# A minibinder in the groove of Bcl-2-like protein 10

The starting design was a 66-residue minibinder that laid its third helix along a groove of Bcl-2-like protein 10, with its first two helices supporting it at the rim.

Target sequence: MADALRLRTACVLTDYLEYCARVPGSAPRPPSTPEAAVLRSVATHLRQRYQHVWSHYRGYRGNRIELVTQVAHETLHGSRSPTWGRVVALVTFAGTLLERPPRGHTLALKEREADVERDCQSLVALLCDWLTGQHGAWLQAQGGWDGFCHFFTPALMSWRRLLVQVILSYFTATILTYLWTKLS

Starting design: MSAEERRRKIEELKELLEGFREKRRNGEPDDDDDFFDLYFDADRFIEIIVEGILKFFEKQAEEDEQ

Backbone model:
Amino acid sequence: MADALRLRTACVLTDYLEYCARVPGSAPRPPSTPEAAVLRSVATHLRQRYQHVWSHYRGYRGNRIELVTQVAHETLHGSRSPTWGRVVALVTFAGTLLERPPRGHTLALKEREADVERDCQSLVALLCDWLTGQHGAWLQAQGGWDGFCHFFTPALMSWRRLLVQVILSYFTATILTYLWTKLS
Amino acid sequence: MSAEERRRKIEELKELLEGFREKRRNGEPDDDDDFFDLYFDADRFIEIIVEGILKFFEKQAEEDEQ
Repeated sequence: MADALRLRTACVLTDYLEYCARVPGSAPRPPSTPEAAVLRSVATHLRQRYQHVWSHYRGYRGNRIELVTQVAHETLHGSRSPTWGRVVALVTFAGTLLERPPRGHTLALKEREADVERDCQSLVALLCDWLTGQHGAWLQAQGGWDGFCHFFTPALMSWRRLLVQVILSYFTATILTYLWTKLS
Repeated sequence: MSAEERRRKIEELKELLEGFREKRRNGEPDDDDDFFDLYFDADRFIEIIVEGILKFFEKQAEEDEQ
């Protein structure tokens, strides 16, 4: 059970962080699991909403592992239980650090690609150990990654889409009823 | 990273944090009874991230002064 949750967590984080670390201009791979798709969606919304904050750290060249370690520590300051919002914010920040600049030059780019791939693997390990080790009980209590999907649910977006469809159906039925009475 | 560049980043992060705190003090956006109210609280999550980044650079600055 704990091994399965750890593997699932590693898969979700790998999917997202590799997506962030992809070569600019390459077609992104489709998400490997429903939870990976949800994570990409929520993280993209956070990145767009807070672009001013995240843009300063795109392509960060310092020690990504040390920085994320410090930020992860501060995220849970005071021994508070994590929340899905804090988890996603931390993961979004880690992904931002792995984003590559547009293609430019030469051998320096090749060395940076190796650093990004290594840091991606290290960040997956760091965050996975953090979530399934220190916070494994919390993660399990939330229902794991099924709970994650429910928390950030497409149901909210489906609810809005459903409301629009109900409203449009009502107007359509009203129009058809009117035409029916006029033509009959 | 130069000490001057680090100082500038520290100041930028402090200004960013104050902006989040002032926005919270000045009240709510008008509305947002949407389930994405979690994103309305997202300022708190981002503020915590920025605090962590600030502490990281402040520790580096202190180490450089010793």

Binder I46, I49 and I53 faced a hydrophobic stretch of the target that included W54, L67, V71 and F93, bordered by the target's charged R49, E66, E74 and R86. Each new design was made from the running best and compared with it. All structures and binding effects were computed, and none was tested by experiment.

## The third helix and the groove

The first design, I49->A/I53->V, shortened two isoleucines. I49 had touched target V71, A89, L90 and F93, and I53 target Y57, L67 and F93. This variant was predicted to bind far less tightly than the start. The valine kept its partners, but the alanine only grazed V71, so an unfilled pocket was the likeliest cause.

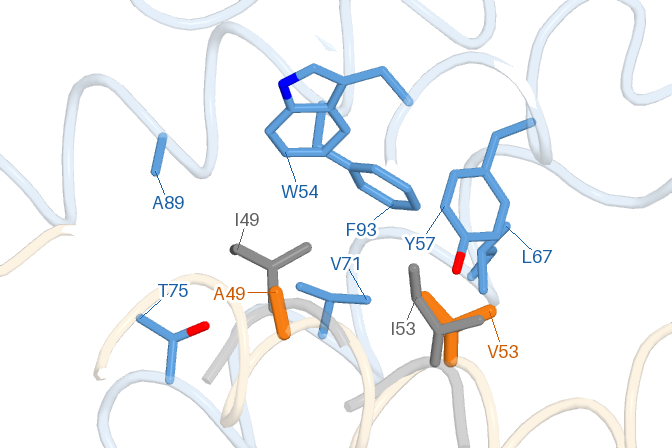
I49->A/I53->V near target V71, A89 and F93, with old side chains in gray, new ones in orange and target residues in blue. Only one of the repeated predictions is pictured each time, with dashes for its possible hydrogen bonds; the text goes by what most predictions agree on, which may be fewer bonds.

In D43->S/F56->D, the original aspartate had hydrogen-bonded to target Y50, and the phenylalanine had rested on target E66, L67 and Q70. The modelled variant engaged the target far less strongly than the running best. It could not be placed reliably, leaving its contacts unknown. Loss of the Y50 bonds and repulsion from E66 were both plausible.

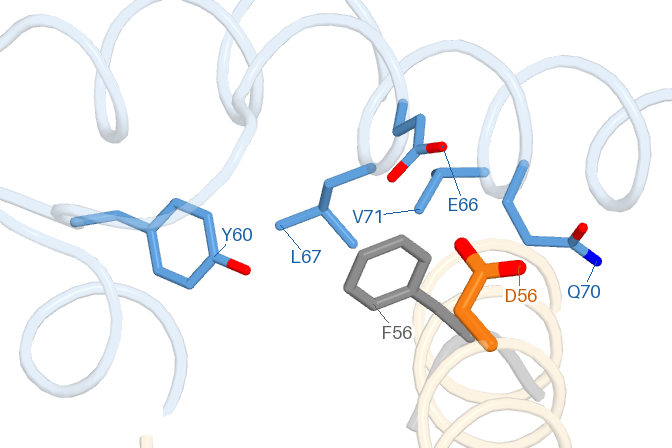
F56->D, laid onto the earlier design's pose, beside target E66, L67 and Q70.

F45->D/F56->Y replaced one phenylalanine lying against target G85 and R86 and another against target E66, L67 and Q70. The variant showed improved predicted binding and became the running best. Both new residues kept the old packing, while binder D45 added a salt bridge to R86 and binder Y56 a hydrogen bond to E66. Giving these charges polar partners probably helped, though neither substitution was tried alone.

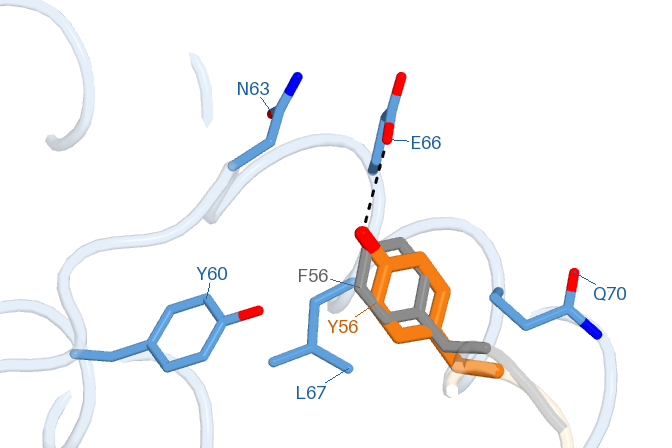
F56->Y beside target Y60, E66, L67 and Q70.

Next came D43->Y/G52->R, at the aspartate bonded to target Y50 and a glycine that skimmed target Q70, V71 and E74. The predicted grip loosened. The arginine reached target V71, E74 and T75 and bonded to the backbone of E74. The tyrosine kept the backbone hydrogen bond to Y50 but not the aspartate's other bond, a loss that may have outweighed those gains.

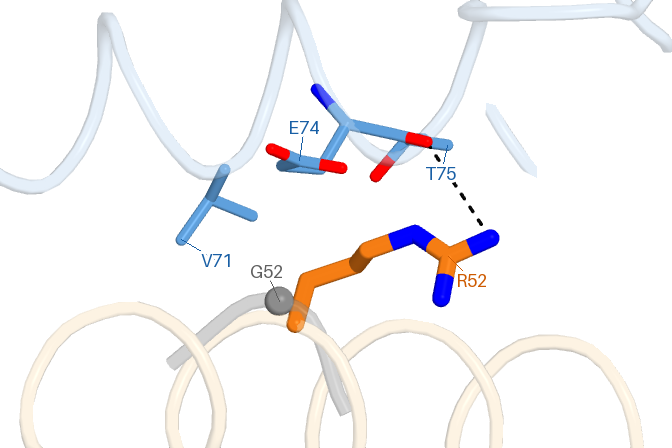
G52->R with target V71, E74 and T75.

D43->Y/Y56->F altered the hydrogen-bond partners of target Y50 and E66. The design was expected to bind far less tightly than the running best. Binder Y43 hardly reached target R49 and Y50, and the phenylalanine kept its packing without bonding to E66. The larger disruption lay at position 43, making it the stronger suspect.

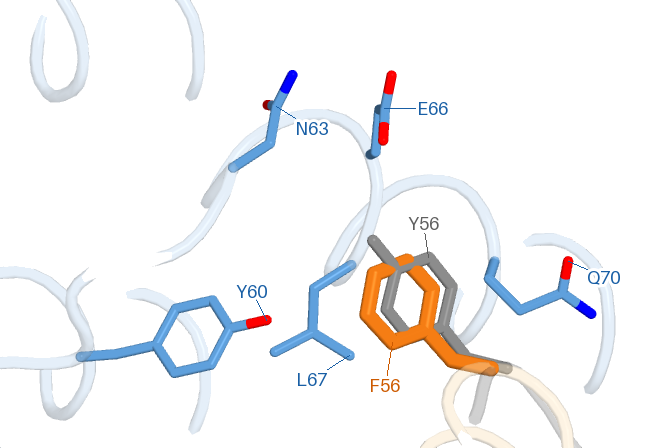
Y56->F next to target E66, L67 and Q70.

## The walls of the groove

In Y39->K/I48->L, the tyrosine had lain against target P154 and A155, and the isoleucine against target T75 and R86. As modelled, the variant engaged the target about as strongly as the running best, which was retained. The lysine met target F151 and the leucine kept only R86, suggesting some freedom at these flanking positions.

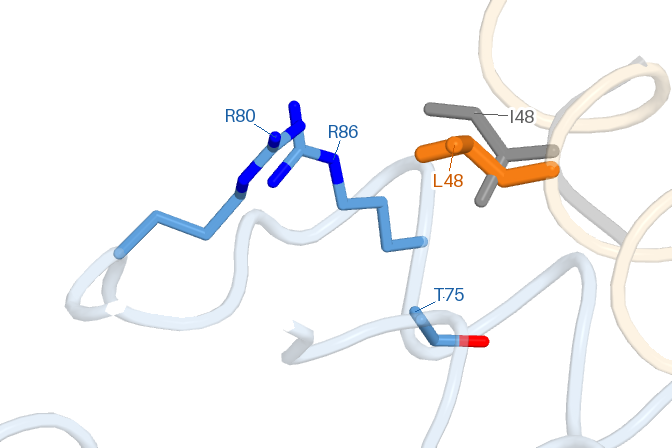
I48->L among target T75, R80 and R86.

E12->R/I53->H changed a glutamate that brushed target H56 and the isoleucine seated on target Y57, L67 and F93. The variant showed reduced predicted binding. The arginine hydrogen-bonded to H56 and the histidine to Y57, but the histidine no longer reached F93. A polar ring probably suited this hydrophobic site poorly, despite the new bonds.

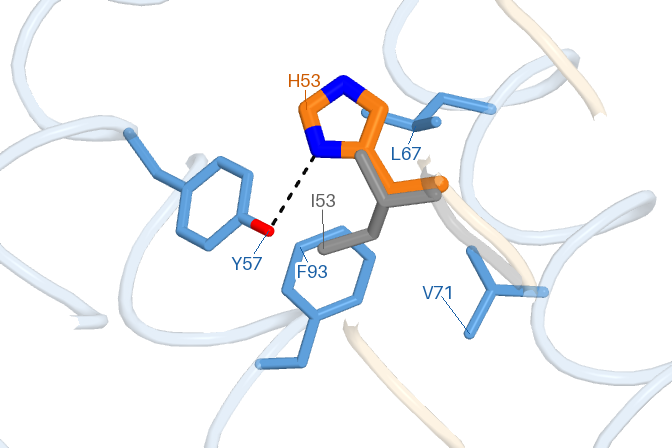
I53->H with target Y57, L67 and F93.

D32->Q/L38->F involved a loop residue and a second-helix residue, neither in lasting contact with the target. The predicted grip stayed about as it was, and the pair was not kept. The replacements made no lasting contact either, which probably explained the result.

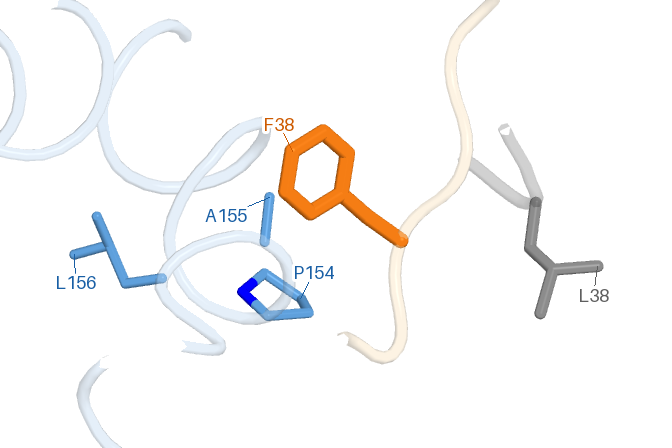
L38->F, with the old binder laid onto the new pose, and target P154, A155 and L156.

L38->Y/A42->W enlarged that same leucine and an alanine touching target Y50. The variant was predicted to bind about as tightly as the running best and was set aside. The tyrosine found no partner, whereas the tryptophan spread across target V42, L46, Y50, G85 and F152. Binder D33, F35 and Y39 each lost a contact, perhaps offsetting the added packing.

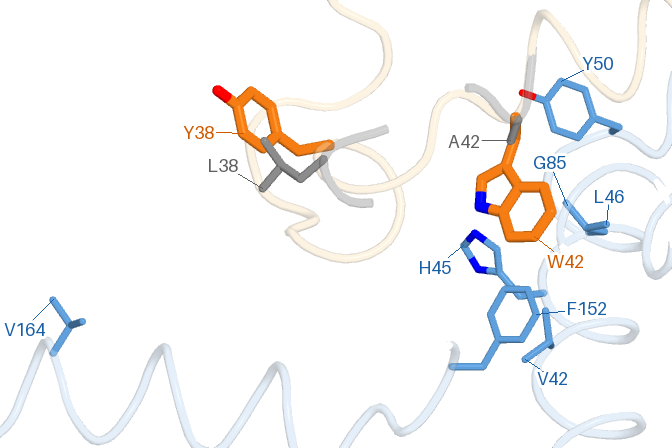
L38->Y/A42->W with target V42, L46, Y50 and F152.

In L16->F/L38->V, the first leucine had rested on target V53, while the second had no regular partner. The modelled design engaged the target about as strongly as the running best and did not replace it. The valine stayed free, and the phenylalanine covered target H52, V53 and H56. Binder I46 lost its contact with V53, so the ring may have largely redistributed the packing.

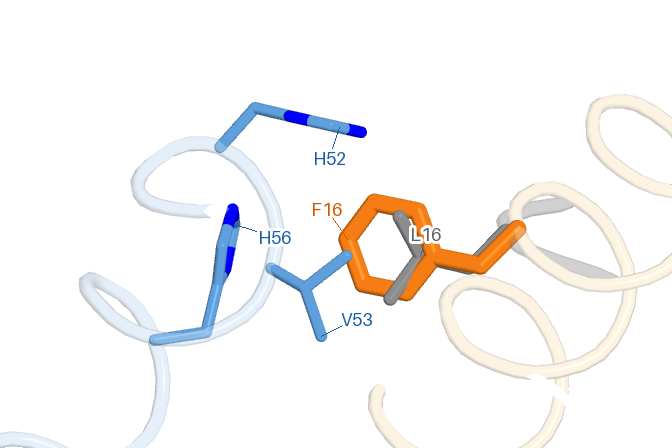
L16->F against target H52, V53 and H56.

## The rim around target H45, R49 and Y50

D33->E/F36->Y changed a loop aspartate that had bonded to target H45 and R161, and a phenylalanine lying on target H45, L46 and A155. Predicted binding was essentially unchanged, and the running best stood. The glutamate held no steady contact, while the tyrosine settled on target V42, H45 and L46. The aspartate's bonds therefore seemed dispensable.

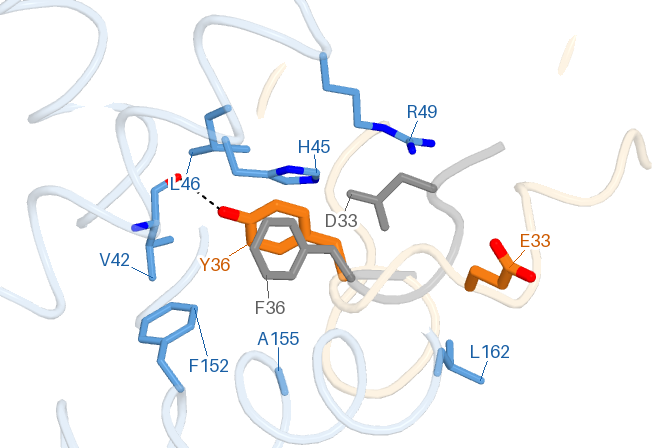
D33->E/F36->Y near target V42, H45, L46 and A155.

F20->Y/L38->Y put tyrosines in place of a ring touching target Y50 and V53 and of the unengaged leucine. The computed grip remained much the same, and neither was kept. Binder Y20 retained its packing and hydrogen-bonded to target H52, while Y38 stayed free. A bond at the rim may have gained little over bonding to water.

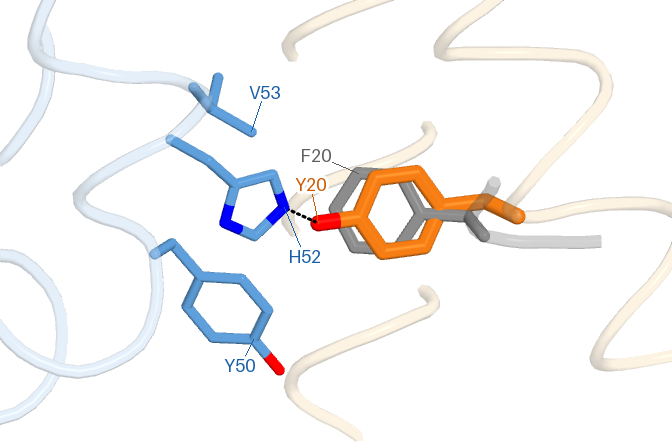
F20->Y beside target Y50, H52 and V53.

D33->S/Y56->L replaced the partner of target H45 and R161, and the tyrosine bonded to target E66. The variant was expected to bind about as tightly as the running best, which stayed in place. The serine lost its hold, but binder D34 took up bonds to target H45 and R49. The leucine still covered target E66, L67 and Q70, suggesting that packing mattered more here than the hydroxyl.

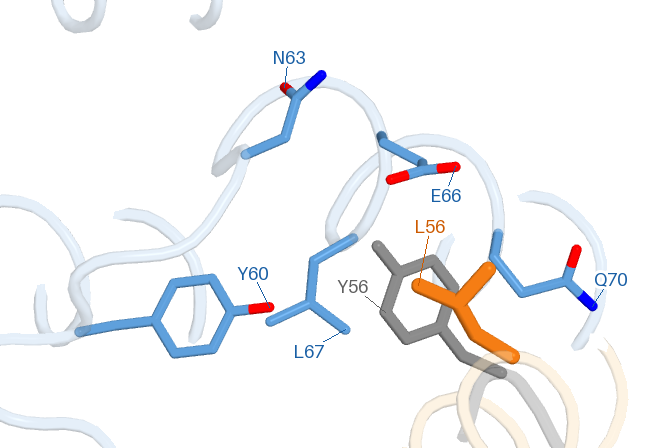
Y56->L with target E66, L67 and Q70.

In F36->V/D37->V, the ring had touched target H45, L46 and A155, and the aspartate had formed a salt bridge with target R49. The modelled variant engaged the target about as strongly as the running best and was not adopted. Binder V36 reached only H45, and V37 leaned on R49. A new salt bridge from binder E51 to target R80 may have compensated.

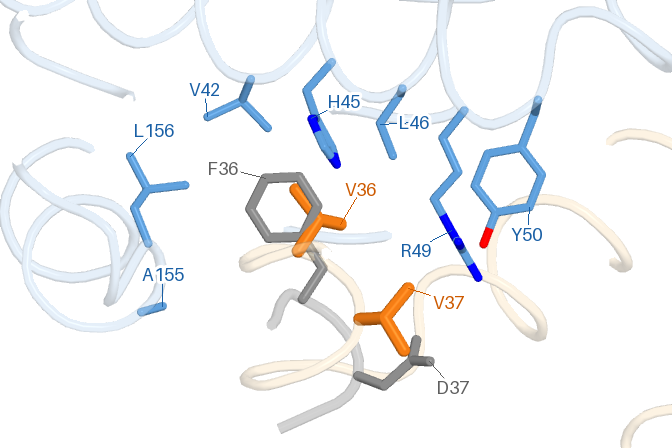
F36->V/D37->V near target H45, L46 and R49.

F40->M/A42->P changed a loop phenylalanine lying on target G85 and F152, and the alanine next to target Y50. The variant showed improved predicted binding and became the running best. The methionine kept the same partners, the proline touched target R49 as well as Y50, and binder D34 bonded to target H45 and R49. Proline may have steadied the start of the third helix, or flexible methionine may have fitted more easily; their effects were not separated.

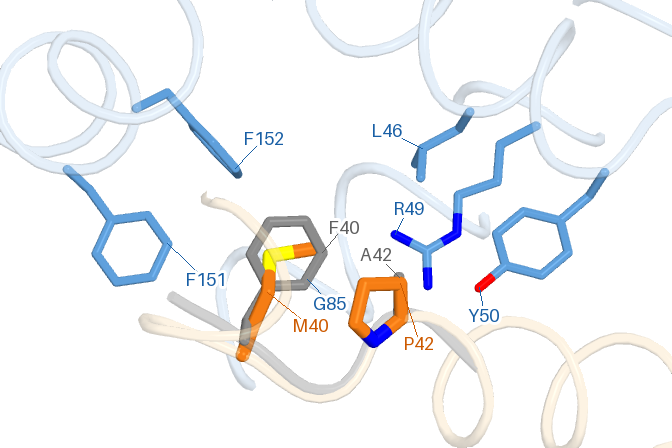
F40->M/A42->P with target R49, Y50, G85 and F152.

## The groove floor and its borders

D45->E/I49->L altered the aspartate paired with target R86 and the isoleucine enclosed by target W54, V71, A89, L90 and F93. The predicted grip loosened. The glutamate kept the salt bridge but stopped packing against R86, and the leucine lost V71. With charge and hydrophobicity conserved, side-chain length or branching probably made the difference.

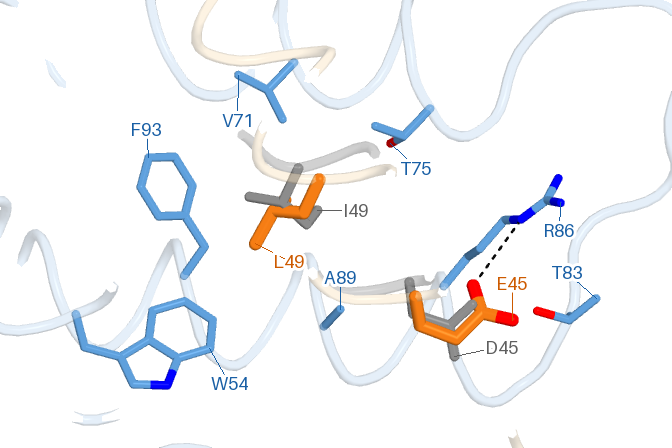
D45->E/I49->L among target W54, V71, R86 and F93.

In L13->F/F36->V, the leucine had just reached target Y57, and the phenylalanine had by now spanned target V42, H45, F152 and A155. The design was predicted to bind less tightly than the running best. Binder F13 lay on target H56 and Y57, V36 kept only H45, and binder I53 lost target L67. Since F36->V had been tolerated earlier, either the bulkier F13 disturbed the fit or the ring at 36 mattered more in this setting.

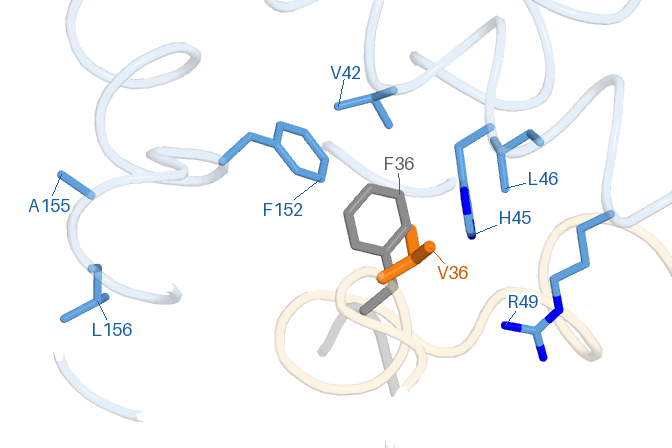
F36->V with target V42, H45, F152 and A155.

L16->I/D43->Y replaced the leucine on target V53 and the aspartate that now paired with target R49 as well as bonding to Y50. The modelled variant engaged the target far less strongly than the running best. The isoleucine only skimmed target H52 and V53, and the tyrosine had no stable contact. Losing the aspartate's polar network was the likely main cost, although looser packing at 16 could have contributed.

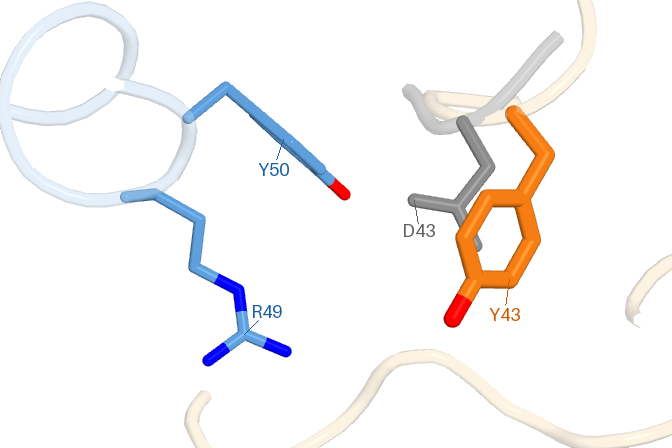
D43->Y beside target R49 and Y50.

## The interface as a whole

The best design overall carried F40->M/A42->P/F45->D/F56->Y. It was predicted to bind far better than the start, and its interface was modelled with confidence.

Final design: MSAEERRRKIEELKELLEGFREKRRNGEPDDDDDFFDLYMDPDRDIEIIVEGILKYFEKQAEEDEQ

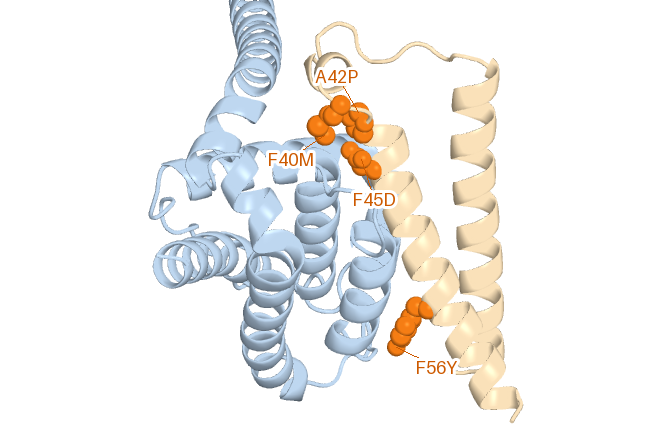
The final complex, with the target in pale blue, the binder in pale orange and the side chains of F40->M/A42->P/F45->D/F56->Y as orange spheres.

The predictions favored a hydrophobic core of binder I46, I49 and I53, with an aspartate on either side of the groove: D43 facing target R49 and Y50, and D45 facing target R86. Binder position 56 suited a large uncharged side chain over target E66, L67 and Q70, with leucine apparently serving about as well as tyrosine. Methionine at 40 and proline at 42 were favored as a pair. At the rim, binder positions 16, 20 and 36 accepted other large hydrophobic or aromatic residues, while 33 and 38 tolerated varied replacements.

The clearest thing to avoid was replacing binder D43, since every design that did so lost predicted binding, although each carried a second substitution. With the same caveat, the predictions disfavored shrinking or reshaping I49, a polar residue at 53 and an acid at 56. Extra bulk or hydrogen bonds at the edges brought no reliable predicted gain over a closely fitted core flanked by complementary charges.